# Fitting a minibinder to the helical face of a TetR-like domain

The chemical problem at this site was a mixture of oily and charged surface: leucines, valines and a phenylalanine lay among arginines, aspartates and glutamates. Covering nonpolar groups generally helps proteins associate, whereas burying an unpaired charge is costly. The target was a TetR-like C-terminal domain-containing protein from Streptomyces, and the binder had 65 residues in three helices.

Target sequence: MSTAAPYRHVADRSELVATVAELGFQRLRDGLLPAVGGHNGRDHVVESGGAYLRRALDTPDFYRVLFGAEVQRVGHPGLGRAAEVAFAVLLEAVDAARFDRALRTKDARALAGSLWSVVHGAASLDIGGDLHAHVDVDVTSEDLVVETISVLTAP

Starting binder: MSRKEKREKREKILRVLRSFPEYNSYEDLIAYLERLAARETDPDVLEFIGFALEAARRALRRAQA

The predicted pose of the binder on its target:
């Protein structure tokens, strides 16, 4: 065995995982951008939620990495920024939608977080194989997301 | 599509991620990931290995700066 090359660089697991996660959030954001199909804000929000879910389900293990214990955002500002940019797509759609007066008194960021929680929960339960432990097998995670977002955003 | 296939795929991907600390250098990790990609046939696992390669190469460039 030869001696170690003097120019080899010691791997840092935290940096590698953070970089994988950064790329994952960029991919997630890119998947959300084509969801501009509706012409009113509500349809755009519903379509964005569906697009998020479909992207998560296309690469479920990548999605699991993004939100798993392996990823730490502290000390990795590029990762934090990528995650925030991906969230901003939903936030802008929610803000532009100008939901009814009851919802307008809520912070748009809080509403976006609530809608994201619904989509994230559905994606996580579906990917984990646990969705149908308590929900009829004919109901898809997309059905749940679309219905819930539609109810929460109804006039 | 099967639950077993999804679990096996998940384990392959997680093993790739968890192997990062098993290598002393980014160069060795990249070589390992390239060998894995050459043997892998599942397109979803190949896509993840590709992301892992990009991440390792970015990290190597940052370490060289």
């Amino acid at each position: 065995m030869s001696t170690a090359a003097p120019y080899r660089h010691v791997a840092d697991r935290s940096e590698l995982v953070a970089t994988v996660a950064e790329l994952g959030f960029q991919r997630l954001r890119d998947g959300l951008l084509p969801a501009v199909g509706g012409h009113n804000g509500r349809d755009h929000v519903v379509e964005s939620g569906g697009a998020y879910l479909r992207r998560a389900l296309d690469t479920p293990d990548f999605y699991r990495v993004l939100f798993g214990a392996e990823v730490q955002r502290v000390g990795h500002p590029g990762l934090g920024r990528a995650a925030e940019v991906a969230f901003a797509v939903l936030l802008e759609a929610v803000d532009a939608a100008r939901f009814d007066r009851a919802l307008r008194t809520k912070d748009a960021r809080a509403l976006a977080g609530s809608l994201w929680s619904v989509v994230h929960g559905a994606a996580s339960l579906d990917i984990g194989g646990d969705l149908h432990a308590h929900v009829d097998v004919d109901v898809t995670s997309e059905d749940l997301v679309v219905e819930t977002i539609s109810v929460l955003t109804a006039p | 599509m099967s639950r077993k296939e999804k679990r096996e795929k998940r384990e392959k991907i997680l093993r790739v991620l968890r192997s990062f600390p098993e290598y002393n250098s980014y160069e060795d990790l990249i070589a390992y990931l390239e060998r894995l990609a050459a043997r892998e046939t599942d397109p979803d696992v190949l896509e993840f290995i590709g992301f892992a390669l990009e991440a390792a190469r970015r990290a190597l460039r940052r370490a060289q700066a």

All structures and changes in binding were predictions, not measurements. Each trial made one or two swaps in the parent sequence, meaning the best binder up to that point, and was compared with it.

## Helix 3 and the loop after helix 1

With Q64→S introduced near the binder's C terminus, predicted affinity held about steady. The glutamine had rested against target H9, and the shorter serine hydrogen-bonded to it instead, apparently an even trade. The parent sequence kept Q64.

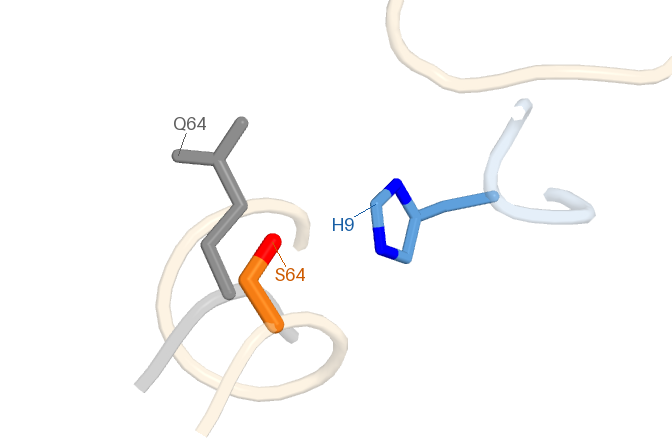
Q64→S beside target H9, with the old side chain gray, the new one orange and target residues blue, as in all close-ups. The close-ups each come from a single predicted structure, whose polar contacts are dashed; some don't hold up in repeat predictions, and the text doesn't count them.

Next came N24→G in the loop with D44→E in helix 3. The predicted verdict was a large gain. Glycine gave up a backbone hydrogen bond to target A11. D44 had lacked a steady partner, but E44 lay against target T59 and D61 and hydrogen-bonded to the backbone of D61 and F62. Its extra methylene plausibly supplied the reach, despite the like charge on D61, though neither swap could be credited alone. Both entered the parent sequence.

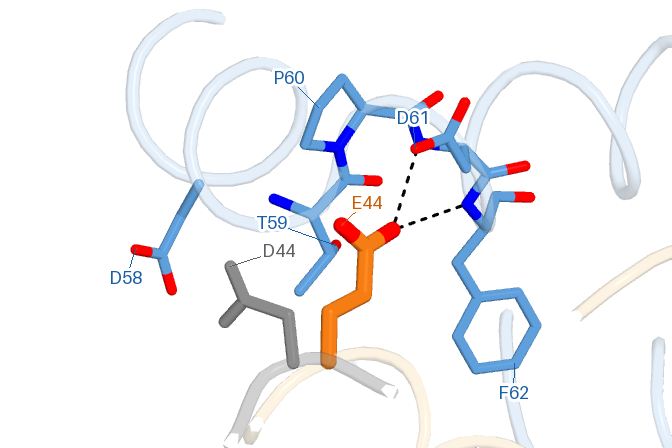
D44→E with target D58, T59, P60, D61 and F62.

The model suggested that L17→I in helix 1 with G24→L hindered recognition of the target. Isoleucine kept leucine's contacts with target V65 and E70, and L24 restored the backbone bond to A11. Elsewhere, binder P21 left target R13, and binder D28 lost its salt bridge to target R8. Those losses may have outweighed the recovered bond, and the pair was dropped.

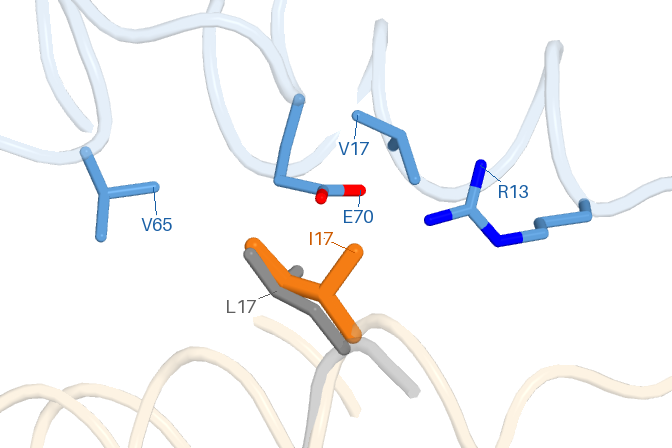
L17→I with target R13, V17, V65 and E70.

## The nonpolar patch around target V20

With Y26→H in helix 2 and F51→M in helix 3, predicted affinity fell. The tyrosine had covered target H9, V10, A11 and L16, whereas histidine only grazed H9 and D12. Methionine kept the phenylalanine's contacts with target L23, R27 and F62 but missed G24. Either loss of coverage could have been responsible.

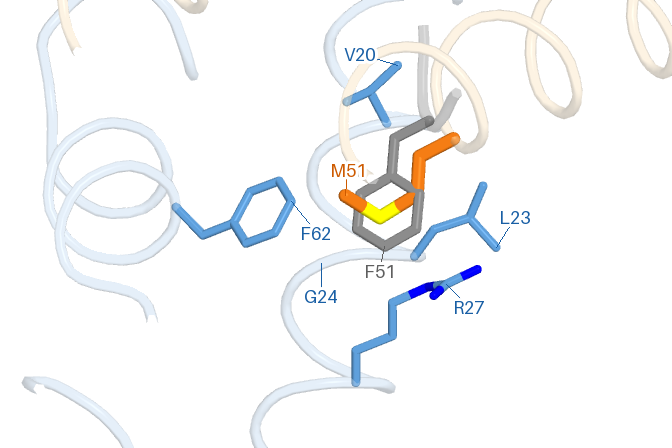
F51→M with target V20, L23, G24, R27 and F62.

For F20→M in helix 1, the computed verdict was a loss. The ring had spanned target R13, L16, V17 and V20, while methionine held only L16. Being hydrophobic was apparently not enough, since a slim, flexible chain could not cover the same surface.

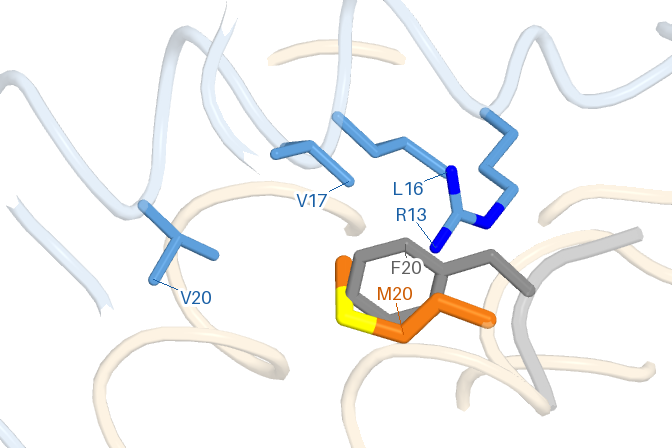
F20→M with target R13, L16, V17 and V20.

According to the model, F48→Q in helix 3 severely hindered recognition. The phenylalanine had sat against target V20, F62 and V65. A polar amide would be a poor match for that greasy cluster, but the variant could not be placed reliably, so its contacts were unknown.

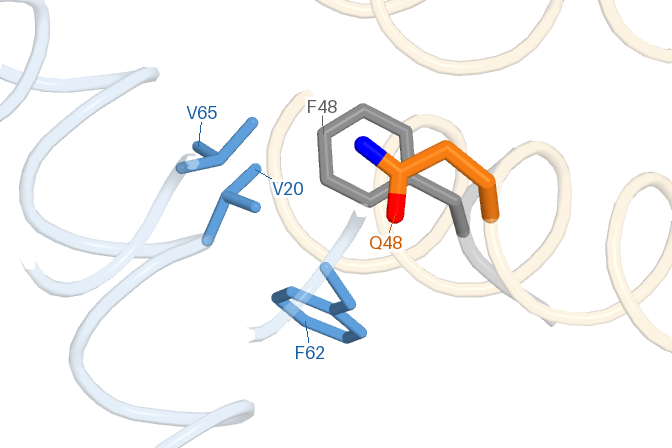
F48→Q laid onto the parent's pose, with target V20, F62 and V65.

When F20→Y and F48→L went in together, predicted affinity fell sharply. Tyrosine retained target R13, L16 and V17 but lost V20. Leucine touched only target F62, giving up V20 and V65. Both positions had thus let go of the same valine, although the hydroxyl's cost could not be separated from that of the missing ring.

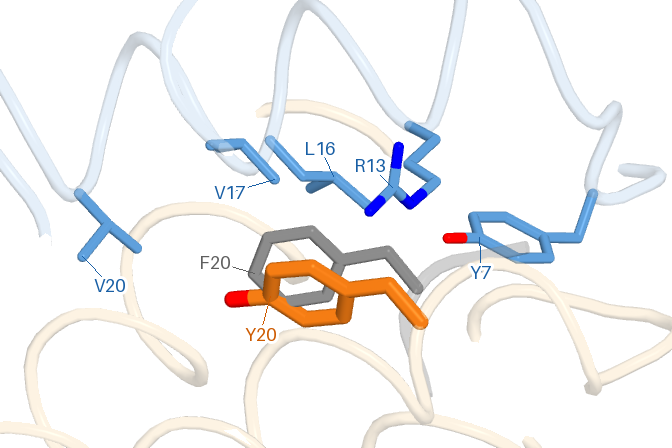
F20→Y with target Y7, R13, L16, V17 and V20.

## Around target R13 and H9

P21→D, at the end of helix 1, drew a predicted verdict of a large gain. Proline had simply leaned on target R13, whereas aspartate kept that contact and added a salt bridge. Binder A55 and R58 also settled against target L16 and T19, respectively. Pairing the arginine's positive charge was the likeliest explanation, and D21 joined the parent sequence.

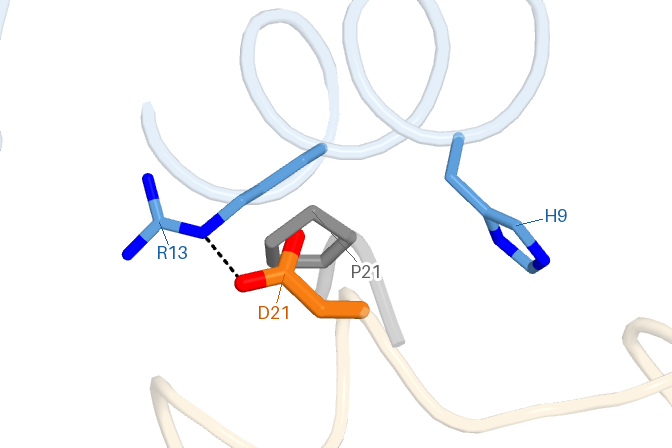
P21→D with target H9 and R13.

The model indicated that Y23→L in the loop with L29→Y in helix 2 hindered recognition. Y23 had made a backbone hydrogen bond to target H9, while leucine found no lasting partner. The larger Y29 pressed against target L16, which L29 had only brushed, but binder F20 slipped off target V17 and V20. The new contact may have come at the expense of a better one, and neither swap was kept.

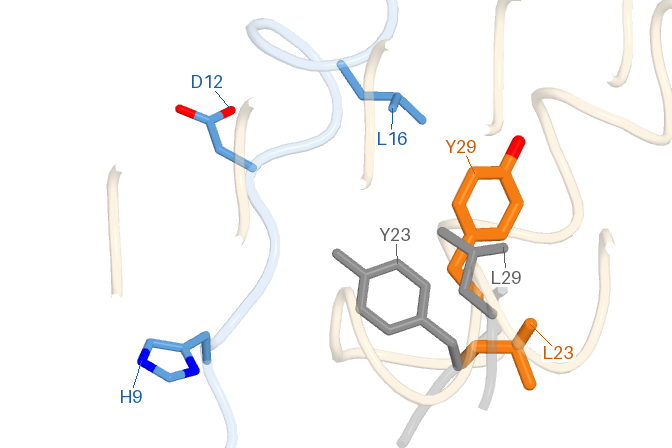
Y23→L and L29→Y with target H9, D12 and L16.

## The target's L16–R27 helix and the F62–V65 surface

With F51→H introduced, computed affinity fell. In this parent sequence, F51 reached target V20, L23, G24, R27 and F62, but histidine retained only L23 and F62. The smaller, more polar ring seemed unable to fill the space over the target's glycine.

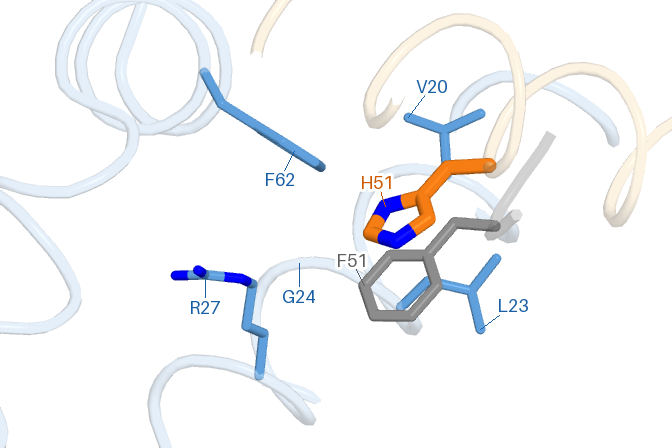
F51→H with target V20, L23, G24, R27 and F62.

For F48→Y with F51→Y, the predicted verdict was a large loss. Most contacts survived, but Y48 lost target V65 and Y51 lost target G24. The contacts alone hardly explained so large a drop. Hydroxyls pushed into a snug, nonpolar space might have, though the blame could not be assigned to one ring.

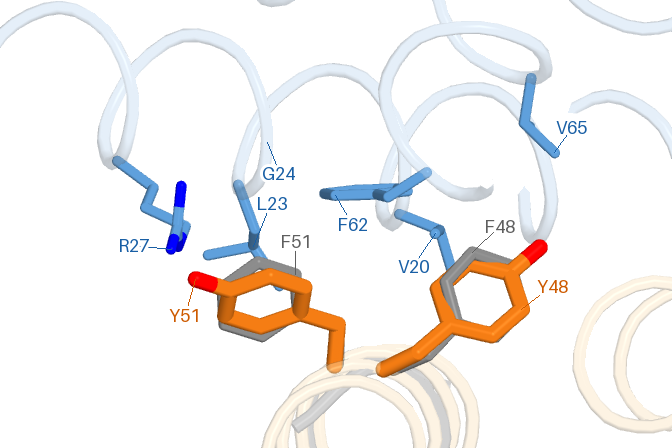
F48→Y and F51→Y with target V20, L23, G24, R27, F62 and V65.

The model suggested that F20→M with E44→D weakened recognition. Methionine again held only target L16. The shorter aspartate still touched target T59 but no longer bonded to the backbone of D61 and F62. That fitted the idea that position 44 needed reach, without proving it, because F20→M had already been unfavorable alone.

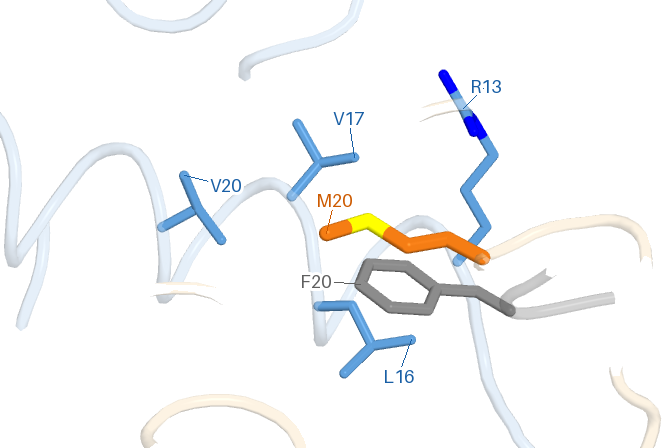
F20→M with target R13, L16, V17 and V20.

With F20→V, predicted affinity dropped steeply. Valine stayed in touch with target R13 and L16 but lost V17 and V20. It was probably too short to replace the ring, and its branching near the backbone also suits helices poorly.

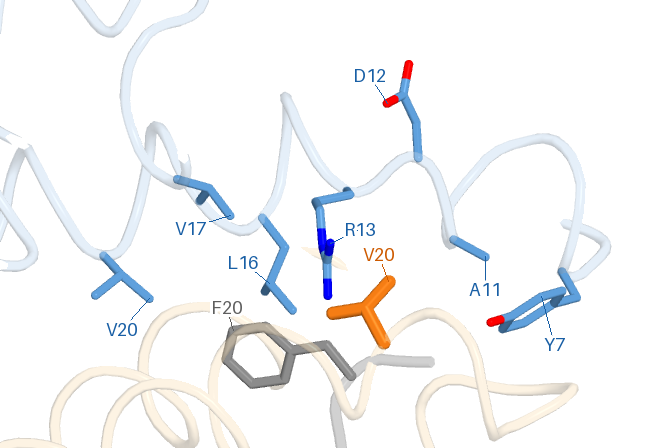
F20→V with target Y7, A11, D12, R13, L16, V17 and V20.

L17→I was then tried alone, and the computed verdict was a loss. Leucine had rested on target V65, whereas I17 lost that contact and showed a backbone hydrogen bond to target R13. Isoleucine had kept V65 in the earlier pairing, so the contacts offered no common explanation. Its different branching may have fitted helix 1 less well.

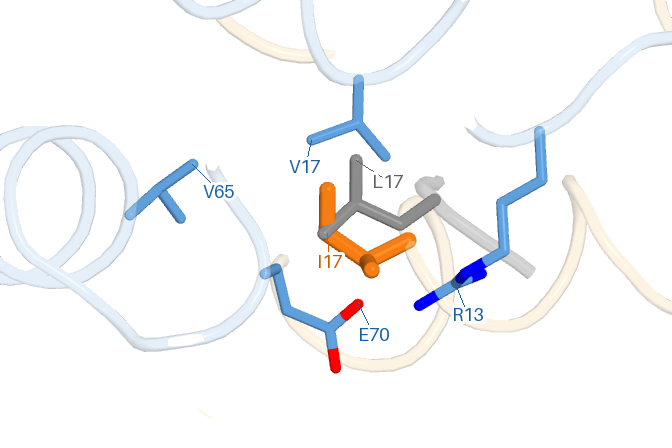
L17→I with target R13, V17, V65 and E70.

## Charged residues around the patch

In the model, D21→S with F48→Y greatly hindered recognition. Serine replaced the salt bridge to target R13 with a hydrogen bond, and Y48 once more missed target V65. A weaker polar link and poorer nonpolar packing could both have contributed.

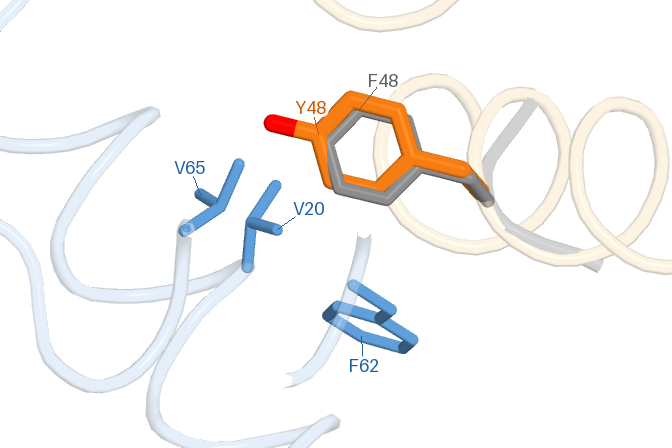
F48→Y with target V20, F62 and V65.

With E44→R and E47→R in helix 3, predicted affinity fell sharply. R44 formed a salt bridge with target D61, and R47 formed one with target D58. In exchange, the binder lost E44's hydrogen bonds to the backbone of target D61 and F62, along with E47's salt bridge to target R27. Matching the nearby acids looked sensible by charge alone, but the original interactions were apparently worth more.

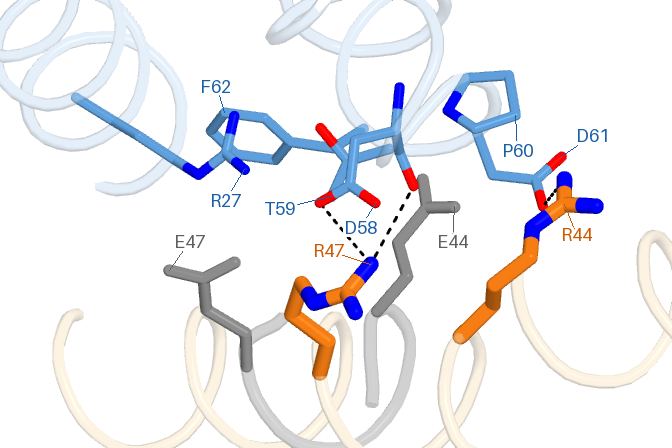
E44→R and E47→R with target R27, D58, T59, P60, D61 and F62.

For F20→R, the predicted verdict was a large loss. Arginine abandoned target L16, V17 and V20 and only skimmed R13. The binder shifted position, with its L17 leaving target V65. A positive charge was probably unwelcome on a nonpolar surface beside another arginine.

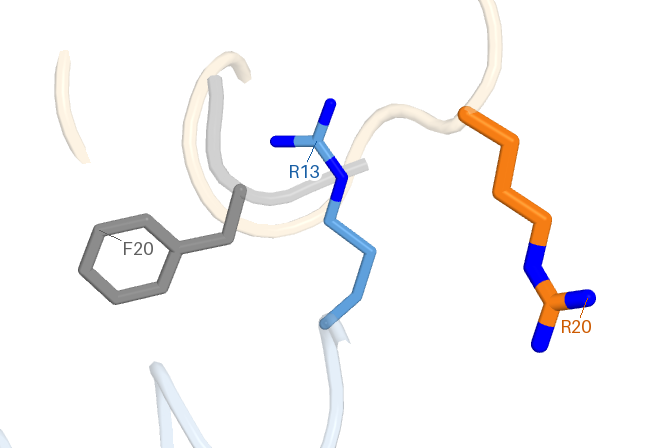
F20→R with target R13, showing the old binder laid onto the new pose.

## What this surface asks of a binder

The best design carried P21→D, N24→G and D44→E. It was predicted to bind far better than the starting binder, and its interface was modelled with confidence.

Final binder: MSRKEKREKREKILRVLRSFDEYGSYEDLIAYLERLAARETDPEVLEFIGFALEAARRALRRAQA

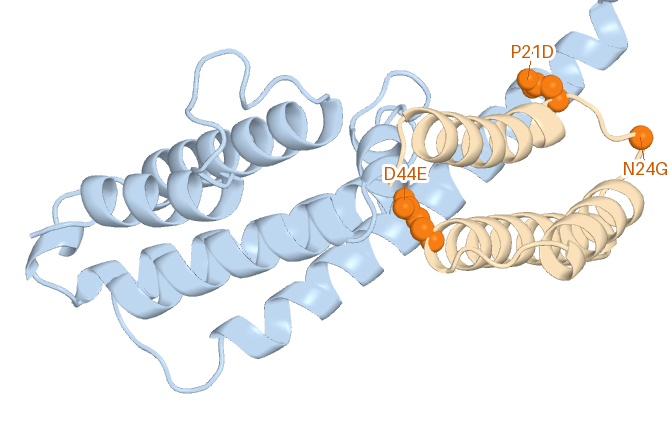
The final complex, with the target pale blue, the binder pale orange and side chains that differ from the start as orange spheres.

The predictions favored a core of three binder phenylalanines meeting around target V20. F20 also covered target L16 and V17, F48 reached F62 and V65, and F51 lay across L23, G24 and R27. Beside them, leucine was preferred to isoleucine at binder position 17, facing target V65.

At the rim, the predictions favored acidic side chains with specific partners. The clearest case was binder D21 against target R13. Glutamate at binder position 44 reached the backbone of target D61 and F62, and binder E47 paired with target R27, although these two, like binder G24, were only tested alongside other swaps.

The things to avoid, by these predictions, were smaller, more flexible or more polar replacements for the core rings. Even tyrosine appeared only in variants that fared much worse, always with a second swap. Arginine at binder position 20, or at 44 and 47 together, was also strongly disfavored, and new salt bridges were no guarantee of a predicted gain when they displaced existing interactions.